# Side-chain changes in a minibinder against a TfoX N-terminal domain

The target was a bacterial TfoX N-terminal domain-containing protein, of which the sequence used here may represent a single domain. Its site consisted mostly of strands and loops, with a patch of aromatic and aliphatic side chains bordered by arginines. The binder was a helical miniprotein of 81 residues.

Target sequence: MRPEVVAFLCSLPEVYVRRMFGADCFLVGGRMFAFAYGGYLVLRLPGREYGEALALPGARPFYLRPGVPFGRWVEVPEDMAAADPAFPLARAAYEAVLAEGPQRERRGVRRRRHHPSRI

Starting binder sequence: MESEEEEERLKRMITALVIIFAQIIMDLEENGLSSEETMEELEQLLEAIKEYIPKTKDPDFRRILEIMYEILKRRRRERQQ

Predicted complex (target, then binder):
């Protein structure tokens, strides 16, 4: 994977890397939001950013089975993942997983916020 | 006749299956998440593993896929109440 992509992902607060079966996996709070696979960066994206990522050159839905998009995961070619339009999408993958966080139950208005305005 | 490229692509798909399996298990066991998205991913992974087991000739990889399949089926059953 391009070093600048790795550096960007690892610059995000509390991100750590696990190497699994020869692939680098990027996690926060025990949840994976990205992994490097076969010359691609694979991102787990919220619905809006999923559509935006598919517009990137060479980007495709991630497939475990032919013709069946797997969730909202998108594979982005390594060179495109290092381009400026991809960094906000990679951050969005991180933020989406971070917002869900390691929590067993959700709370009311105060309990549903993840410090959007206080940090 | 099957090409070496087909076998290499199969190995890459098995790697992806294992990575997604690890994430789903972490979501279910360690994070307590039961989102609709996580359950949809679980069903998609089950179908993918089921498809790849008979295509996998390496006995060690095939056994790993079978174990993953049984673990995921158990977790799905536990979630159905």
């Amino acid at each position: 994977m391009r070093p600048e992509v790795v550096a960007f992902l690892c610059s995000l607060p509390e991100v750590y890397v696990r190497r699994m079966f020869g692939a680098d996996c990027f996690l926060v709070g025990g949840r994976m939001f990205a992994f490097a696979y076969g010359g691609y960066l694979v991102l787990r994206l919220p619905g809006r950013e999923y559509g935006e990522a598919l517009a990137l050159p060479g980007a495709r839905p991630f497939y475990l089975r032919p013709g069946v998009p797997f969730g909202r995961w998108v594979e982005v070619p390594e060179d495109m993942a290092a381009a400026d339009p991809a960094f906000p999408l990679a951050r969005a993958a991180y933020e989406a997983v971070l917002a869900e966080g390691p929590q067993r139950e959700r709370r009311g208005v105060r309990r549903r916020r993840h410090h959007p305005s206080r940090i | 006749m099957e090409s070496e490229e087909e076998e290499e692509r199969l190995k890459r798909m098995i790697t992806a299956l294992v990575i997604i399996f690890a994430q789903i298990i972490m979501d279910l066991e360690e994070n307590g998440l039961s989102s609709e998205e996580t359950m949809e991913e679980l069903e998609q992974l089950l179908e993918a593993i089921k498809e790849y087991i008979p295509k996998t000739k390496d006995p060690d990889f095939r056994r790993i896929l079978e174990i993953m399949y049984e673990i995921l089926k158990r977790r799905r059953r536990e979630r159905q109440q």

All structures and all effects on binding described here came from computation, and none was measured.

At the start, the binder's first helix lay across the hydrophobic patch, including target M32, F35, F62 and L64. Its second helix ran past target R44 and the loop carrying R65, F70 and R72. Each round made one change to the parent sequence, meaning the best design up to that point, and was compared with it.

## The first helix and the hydrophobic patch

Round 1 introduced N31V at the end of the binder's first helix, where the asparagine only grazed target R31, P102, Q103 and R104. Upon this change, the complex was predicted to form more readily, and N31V was carried forward. The valine made no persistent contact with the target, and binder I19 lost its contact with target C25, so the contacts did not explain the gain.

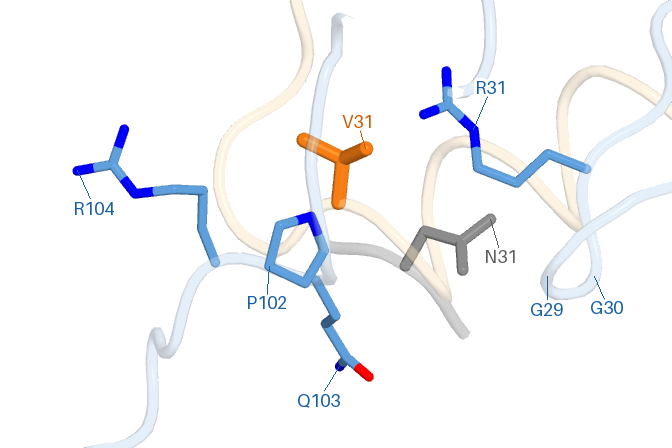
N31V near target R31, P102, Q103 and R104, with the old side chain in gray, the new one in orange and target residues in blue. The close-ups each come from a single predicted structure, whose polar contacts are dashed; a bond that most other predictions lack is treated as absent in the text.

Round 2 made A16L, enlarging a first-helix alanine that rested against target F62. With this change, the design was expected to outperform the parent sequence as a binder, and the leucine was kept. It reached target F35 and Y37 as well as F62, while binder V31 settled against target R31. The larger nonpolar side chain probably filled space among the aromatic rings that a methyl group had left open.

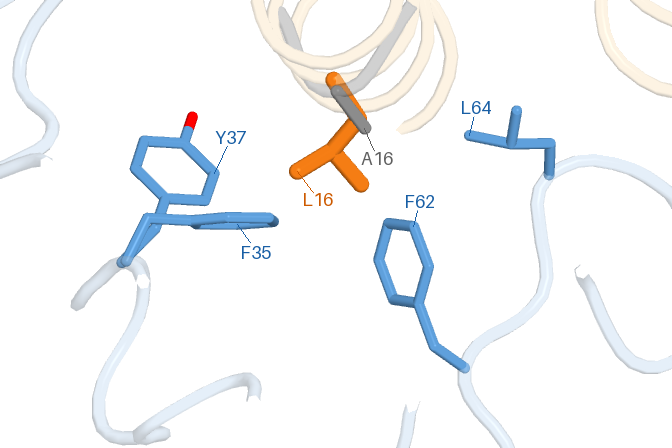
A16L among target F35, Y37, F62 and L64.

## The second helix near target R44

Round 3 tested E41I in the binder's second helix. The glutamate formed a salt bridge with target R44, lay against F70 and hydrogen-bonded to W73. By prediction, E41I severely impaired binding, and it was discarded. The variant could not be placed on the target with confidence. Isoleucine can neither pair with arginine nor accept a hydrogen bond from tryptophan, which suggested that a nonpolar group was not enough here despite the aromatic neighbors.

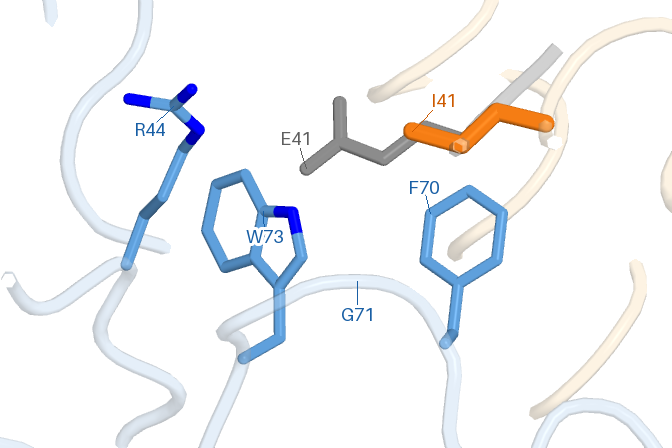
E41I with target R44, F70, G71 and W73.

## Along the first helix

Round 4 brought in V18R, replacing a binder valine that touched target F21. Per the model, binding moved upward relative to the parent sequence, and V18R joined N31V and A16L. The arginine contacted the same phenylalanine and gained no other partner. Its long side chain and flat, charged tip may have suited the ring better, and arginine also favors helices more than valine does, but the contacts did not establish either explanation.

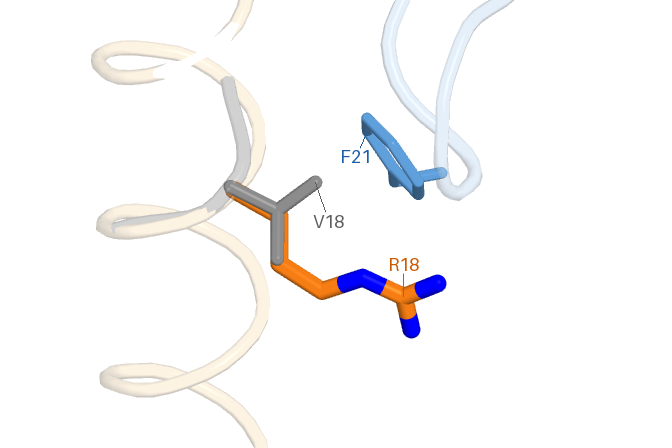
V18R beside target F21.

Round 5 made D27N, removing the charge from a binder aspartate that formed a salt bridge with target R31. The binder bearing D27N was predicted to engage the target about as tightly as the parent sequence, which was retained. The asparagine only brushed target R31 and R44, while binder S35 gained a hydrogen bond to target E100. Either the salt bridge contributed little or the new bond offset its loss.

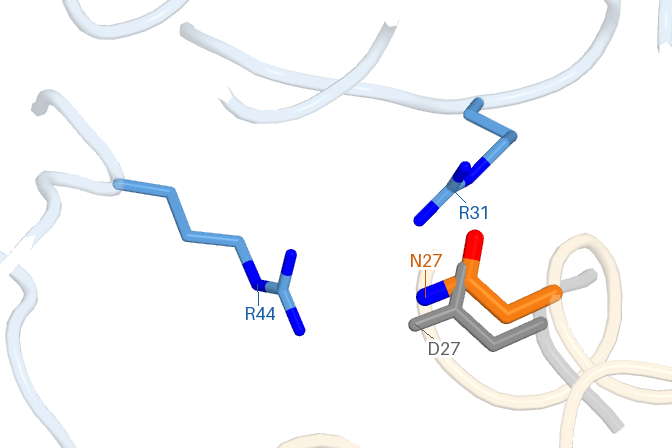
D27N near target R31 and R44.

## Around the second and third helices

Round 6 reversed a charge in the binder's second helix with K55E, at a lysine that had no lasting contact with the target. The complex was computed to form about as readily as before, and the change was not kept. The glutamate likewise found no partner, which probably explained the tolerance. Elsewhere, binder S35 hydrogen-bonded to target E100 and binder E51 leaned against target R65, without evident benefit.

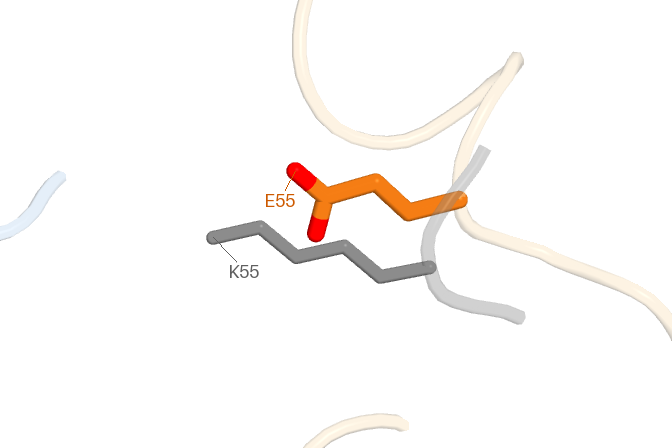
K55E, with no target residue close enough to be drawn.

Round 7 applied R79D to the binder's third helix, where the arginine made no sustained contact with the target. The variant was expected to match the parent sequence as a binder and did not replace it. The aspartate also stayed clear of the interface, apparently too distant for its charge to matter.

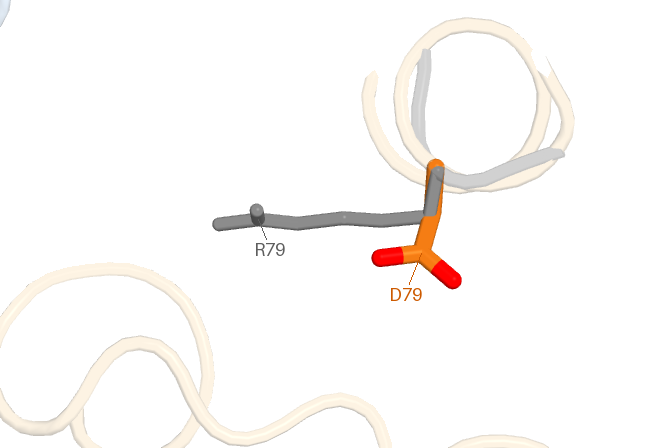
R79D, with the old binder laid onto the new pose and no target residue near enough to show.

Round 8 introduced E37F near the start of the binder's second helix. The glutamate lay along target R44 and formed salt bridges with both R44 and R72, although it also sat close to the like charge of target E100. In the prediction, E37F greatly weakened binding, and it was rejected.

The phenylalanine held no steady contact, and the binder shifted on the target. Binder T15, L16 and L17 lost their contacts with target F21, Y37 and L64, respectively. In the new pose, binder E5 paired with target R60, binder R9 came near that same positive charge, and binder R12 met target Y40. A bulky nonpolar ring probably fitted poorly among the charged groups around position 37, with effects that spread to the first helix.

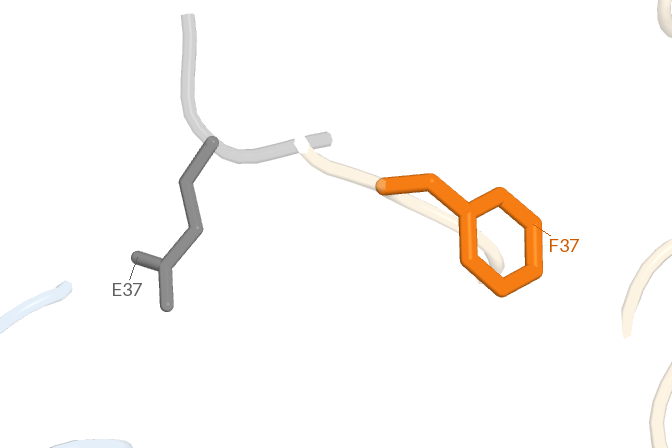
E37F, with the old binder laid onto the new pose and no target residue within drawing distance.

Round 9 made Q80E, next to the binder's C terminus, at a glutamine with no regular target contact. Modelled binding moved neither up nor down appreciably, and the parent sequence stood. The glutamate made no lasting contact either, so the added charge presumably remained in solvent.

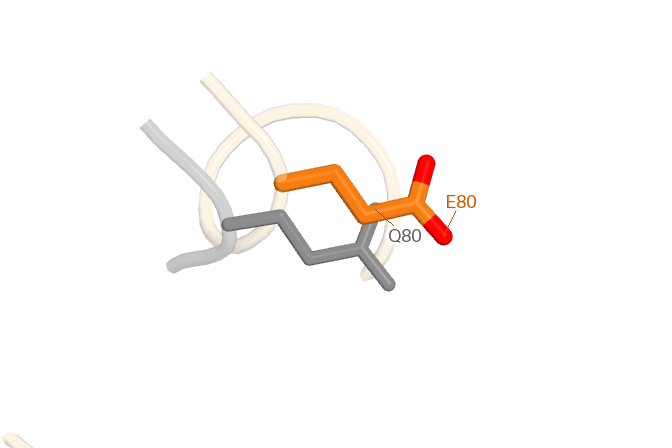
Q80E, with no target residue nearby to draw.

Round 10 tested E37T, placing a small hydroxyl-bearing residue where the binder's glutamate bridged target R44 and R72. The binder bearing E37T was predicted to engage the target far less tightly than the parent sequence, and the change was dropped. No reliable pose emerged. Threonine is polar but short and branched close to the backbone, so it probably could not reach the arginines and may also have suited the helix poorly.

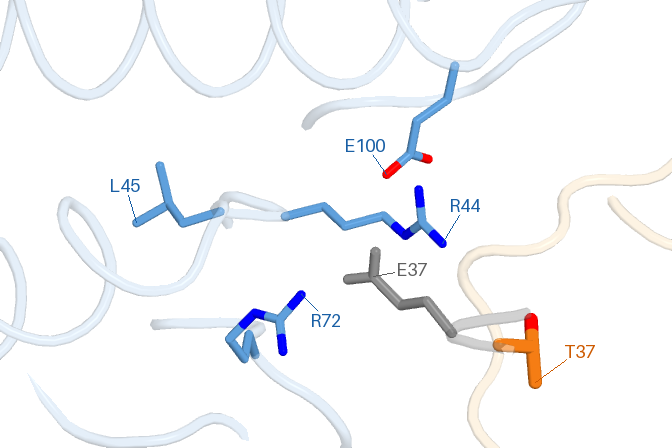
E37T laid onto the parent sequence's pose, with target R44, L45, R72 and E100.

## The first helix at the rim of the patch

Round 11 made R12K, exchanging one basic residue for another where the binder's first helix lay against target Y37. Upon this change, the complex was predicted to form about as readily, and the arginine was left in place. The lysine barely reached Y37, suggesting that close contact with the ring from this position added little.

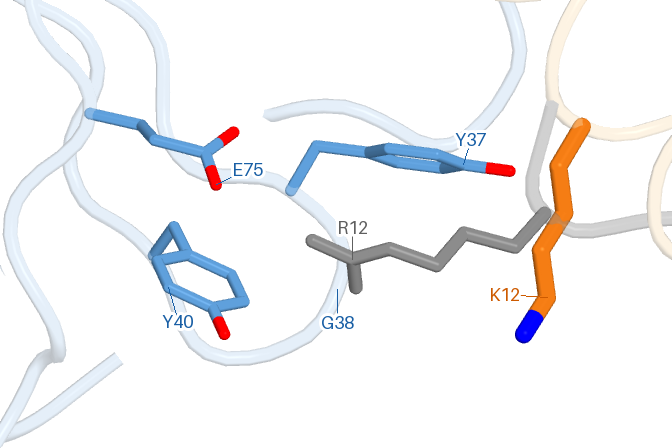
R12K near target Y37, G38, Y40 and E75.

Round 12 introduced A22V at a binder alanine in contact with target M20. The variant was expected to be roughly equal to the parent sequence as a binder and was not adopted. The valine touched target F21 as well as M20, and binder M26 gained a contact with target G30. There was evidently room for a slightly larger side chain, but the extra contacts brought no computed advantage.

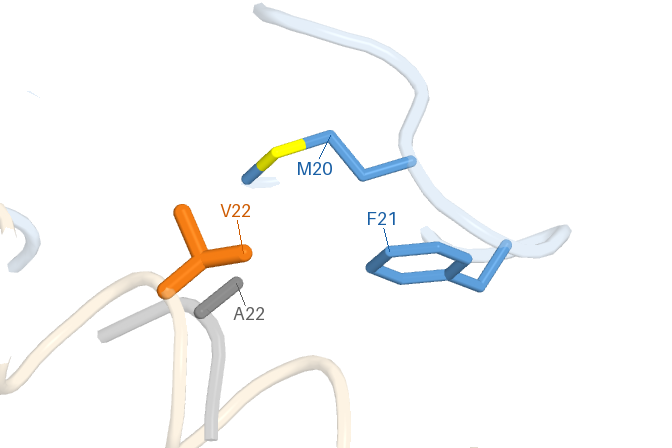
A22V beside target M20 and F21.

Round 13 tested L17T, shortening a binder leucine that rested on target L64. According to the prediction, L17T made essentially no difference to binding, and the leucine stayed. The threonine scarcely touched L64, but binder Y52 now lay against that residue. The tyrosine may have compensated, or the leucine may have been a minor contributor among the several binder residues around L64.

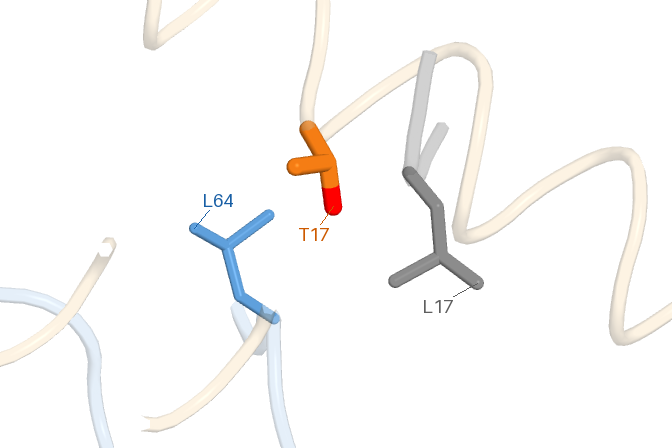
L17T next to target L64.

## The second helix and the target's loop arginines

Round 14 made E51D in the binder's second helix, where the glutamate formed a salt bridge with target R65. Per the model, binding stayed about level, and the parent sequence was unchanged. The aspartate preserved the salt bridge, probably because the flexible arginine could accommodate a shorter partner.

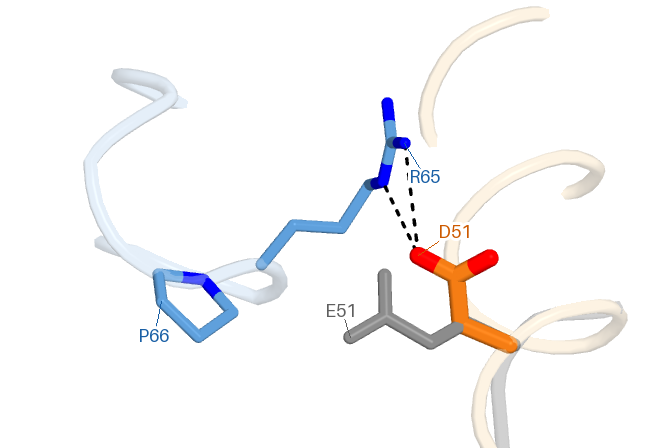
E51D with target R65 and P66.

Round 15 applied E51H to the same binder glutamate, the partner of target R65. The binder bearing E51H was predicted to hold the target about as tightly as the parent sequence and was set aside. The histidine lay against target R65 and P66 without a salt bridge. Binder Y52 gained contact with R65, while binder E47 and A48 lost theirs. Together, the aspartate and histidine variants suggested that this position required neither a precise length nor a negative charge.

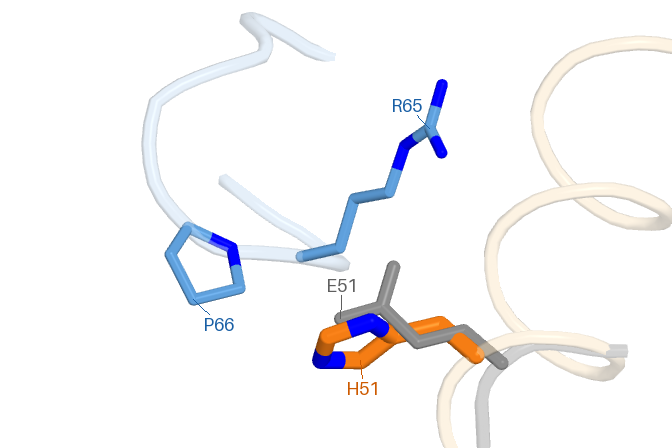
E51H against target R65 and P66.

Round 16 introduced E47Q, neutralizing a binder glutamate that lay alongside target R65. The complex was computed to form about as readily as before, so the change was not retained. The glutamine kept the contact, and binder E51 also came to rest against R65. The interaction at position 47 seemed to rely little on charge.

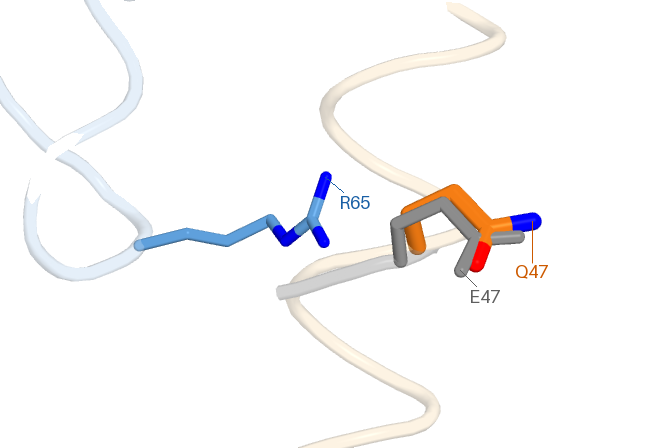
E47Q alongside target R65.

Round 17 made E37Q, substituting an amide for the binder carboxylate that paired with target R44 and R72 near E100. The variant was expected to match the parent sequence as a binder, and the glutamate was kept. The glutamine still lay along R44 and hydrogen-bonded to R72. Target R44 also gained a salt bridge with binder D27 and a hydrogen bond with binder T38, while binder E41 rested against target W73. Reach and hydrogen bonding therefore appeared to matter more than charge at position 37. Relief of repulsion from target E100, along with the new partners for R44, may have offset the lost salt bridges.

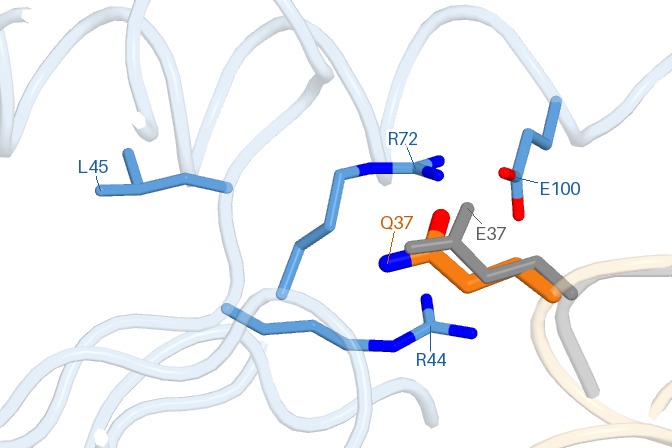
E37Q among target R44, L45, R72 and E100.

Round 18 tested E37V, putting a small nonpolar residue in place of the binder glutamate between target R44 and R72. By prediction, E37V impaired binding severely, and it was discarded. The variant had no dependable pose. Valine shares threonine's short, branched shape and cannot hydrogen-bond through its side chain, which fitted the inference that this position needed both length and a polar tip.

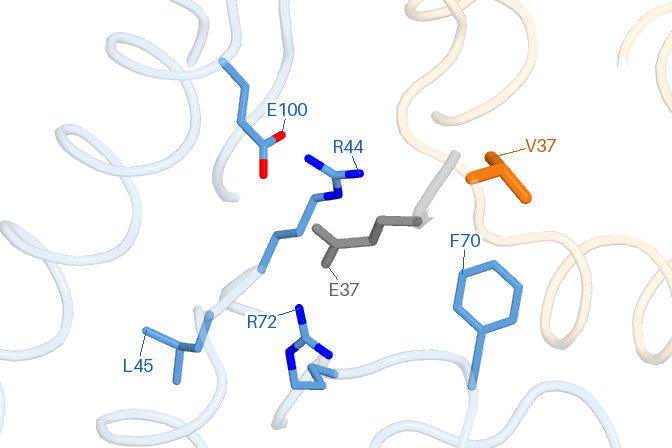
E37V laid onto the parent sequence's pose, with target R44, L45, F70, R72 and E100.

## The first helix near target L64

Round 19 made M13Q at a binder methionine that contacted target L64. Modelled binding moved neither up nor down to any clear degree, and the methionine was retained. The glutamine formed a hydrogen bond to the backbone of L64, apparently trading a nonpolar contact for a polar one of similar value.

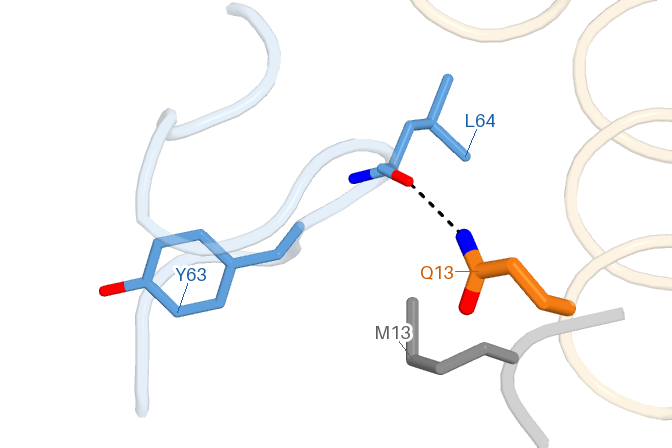
M13Q near target Y63 and L64.

## The interface as a whole

The best design carried N31V, A16L and V18R. It was predicted to bind far better than the starting design, and its interface was modelled with confidence.

Final binder sequence: MESEEEEERLKRMITLLRIIFAQIIMDLEEVGLSSEETMEELEQLLEAIKEYIPKTKDPDFRRILEIMYEILKRRRRERQQ

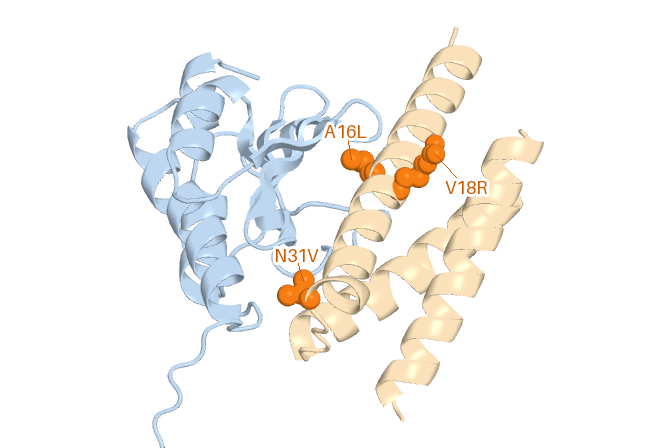
The final complex, with the target in pale blue, the binder in pale orange and the side chains that differ from the start as orange spheres.

The predictions favored a first helix that covered the target's hydrophobic patch. At binder position 16, leucine was preferred to alanine against target F35, Y37 and F62. Binder I19 and I20 covered much of the remaining patch, including target M32, L64, F70 and W73, although neither was varied. Arginine was favored over valine at binder position 18, beside target F21, and valine over asparagine at position 31, which ended up against target R31 and P102. The reasons for those two preferences remained uncertain.

On the second helix, the predictions favored long polar side chains facing the target's arginines. Binder position 37 accepted glutamate or glutamine against target R44 and R72. Position 41 favored glutamate, paired with target R44 and W73, over isoleucine, the only alternative tried. The substitutions to avoid were phenylalanine, threonine or valine at 37 and isoleucine at 41, each of which displaced the binder or left its pose uncertain.

Binder positions 12, 13, 17, 22, 27, 47 and 51 tolerated the changes tried, as did the non-contacting positions 55, 79 and 80. Overall, the predictions favored filling the aromatic patch with nonpolar side chains while keeping long hydrogen-bonding partners for target R44, R72 and W73.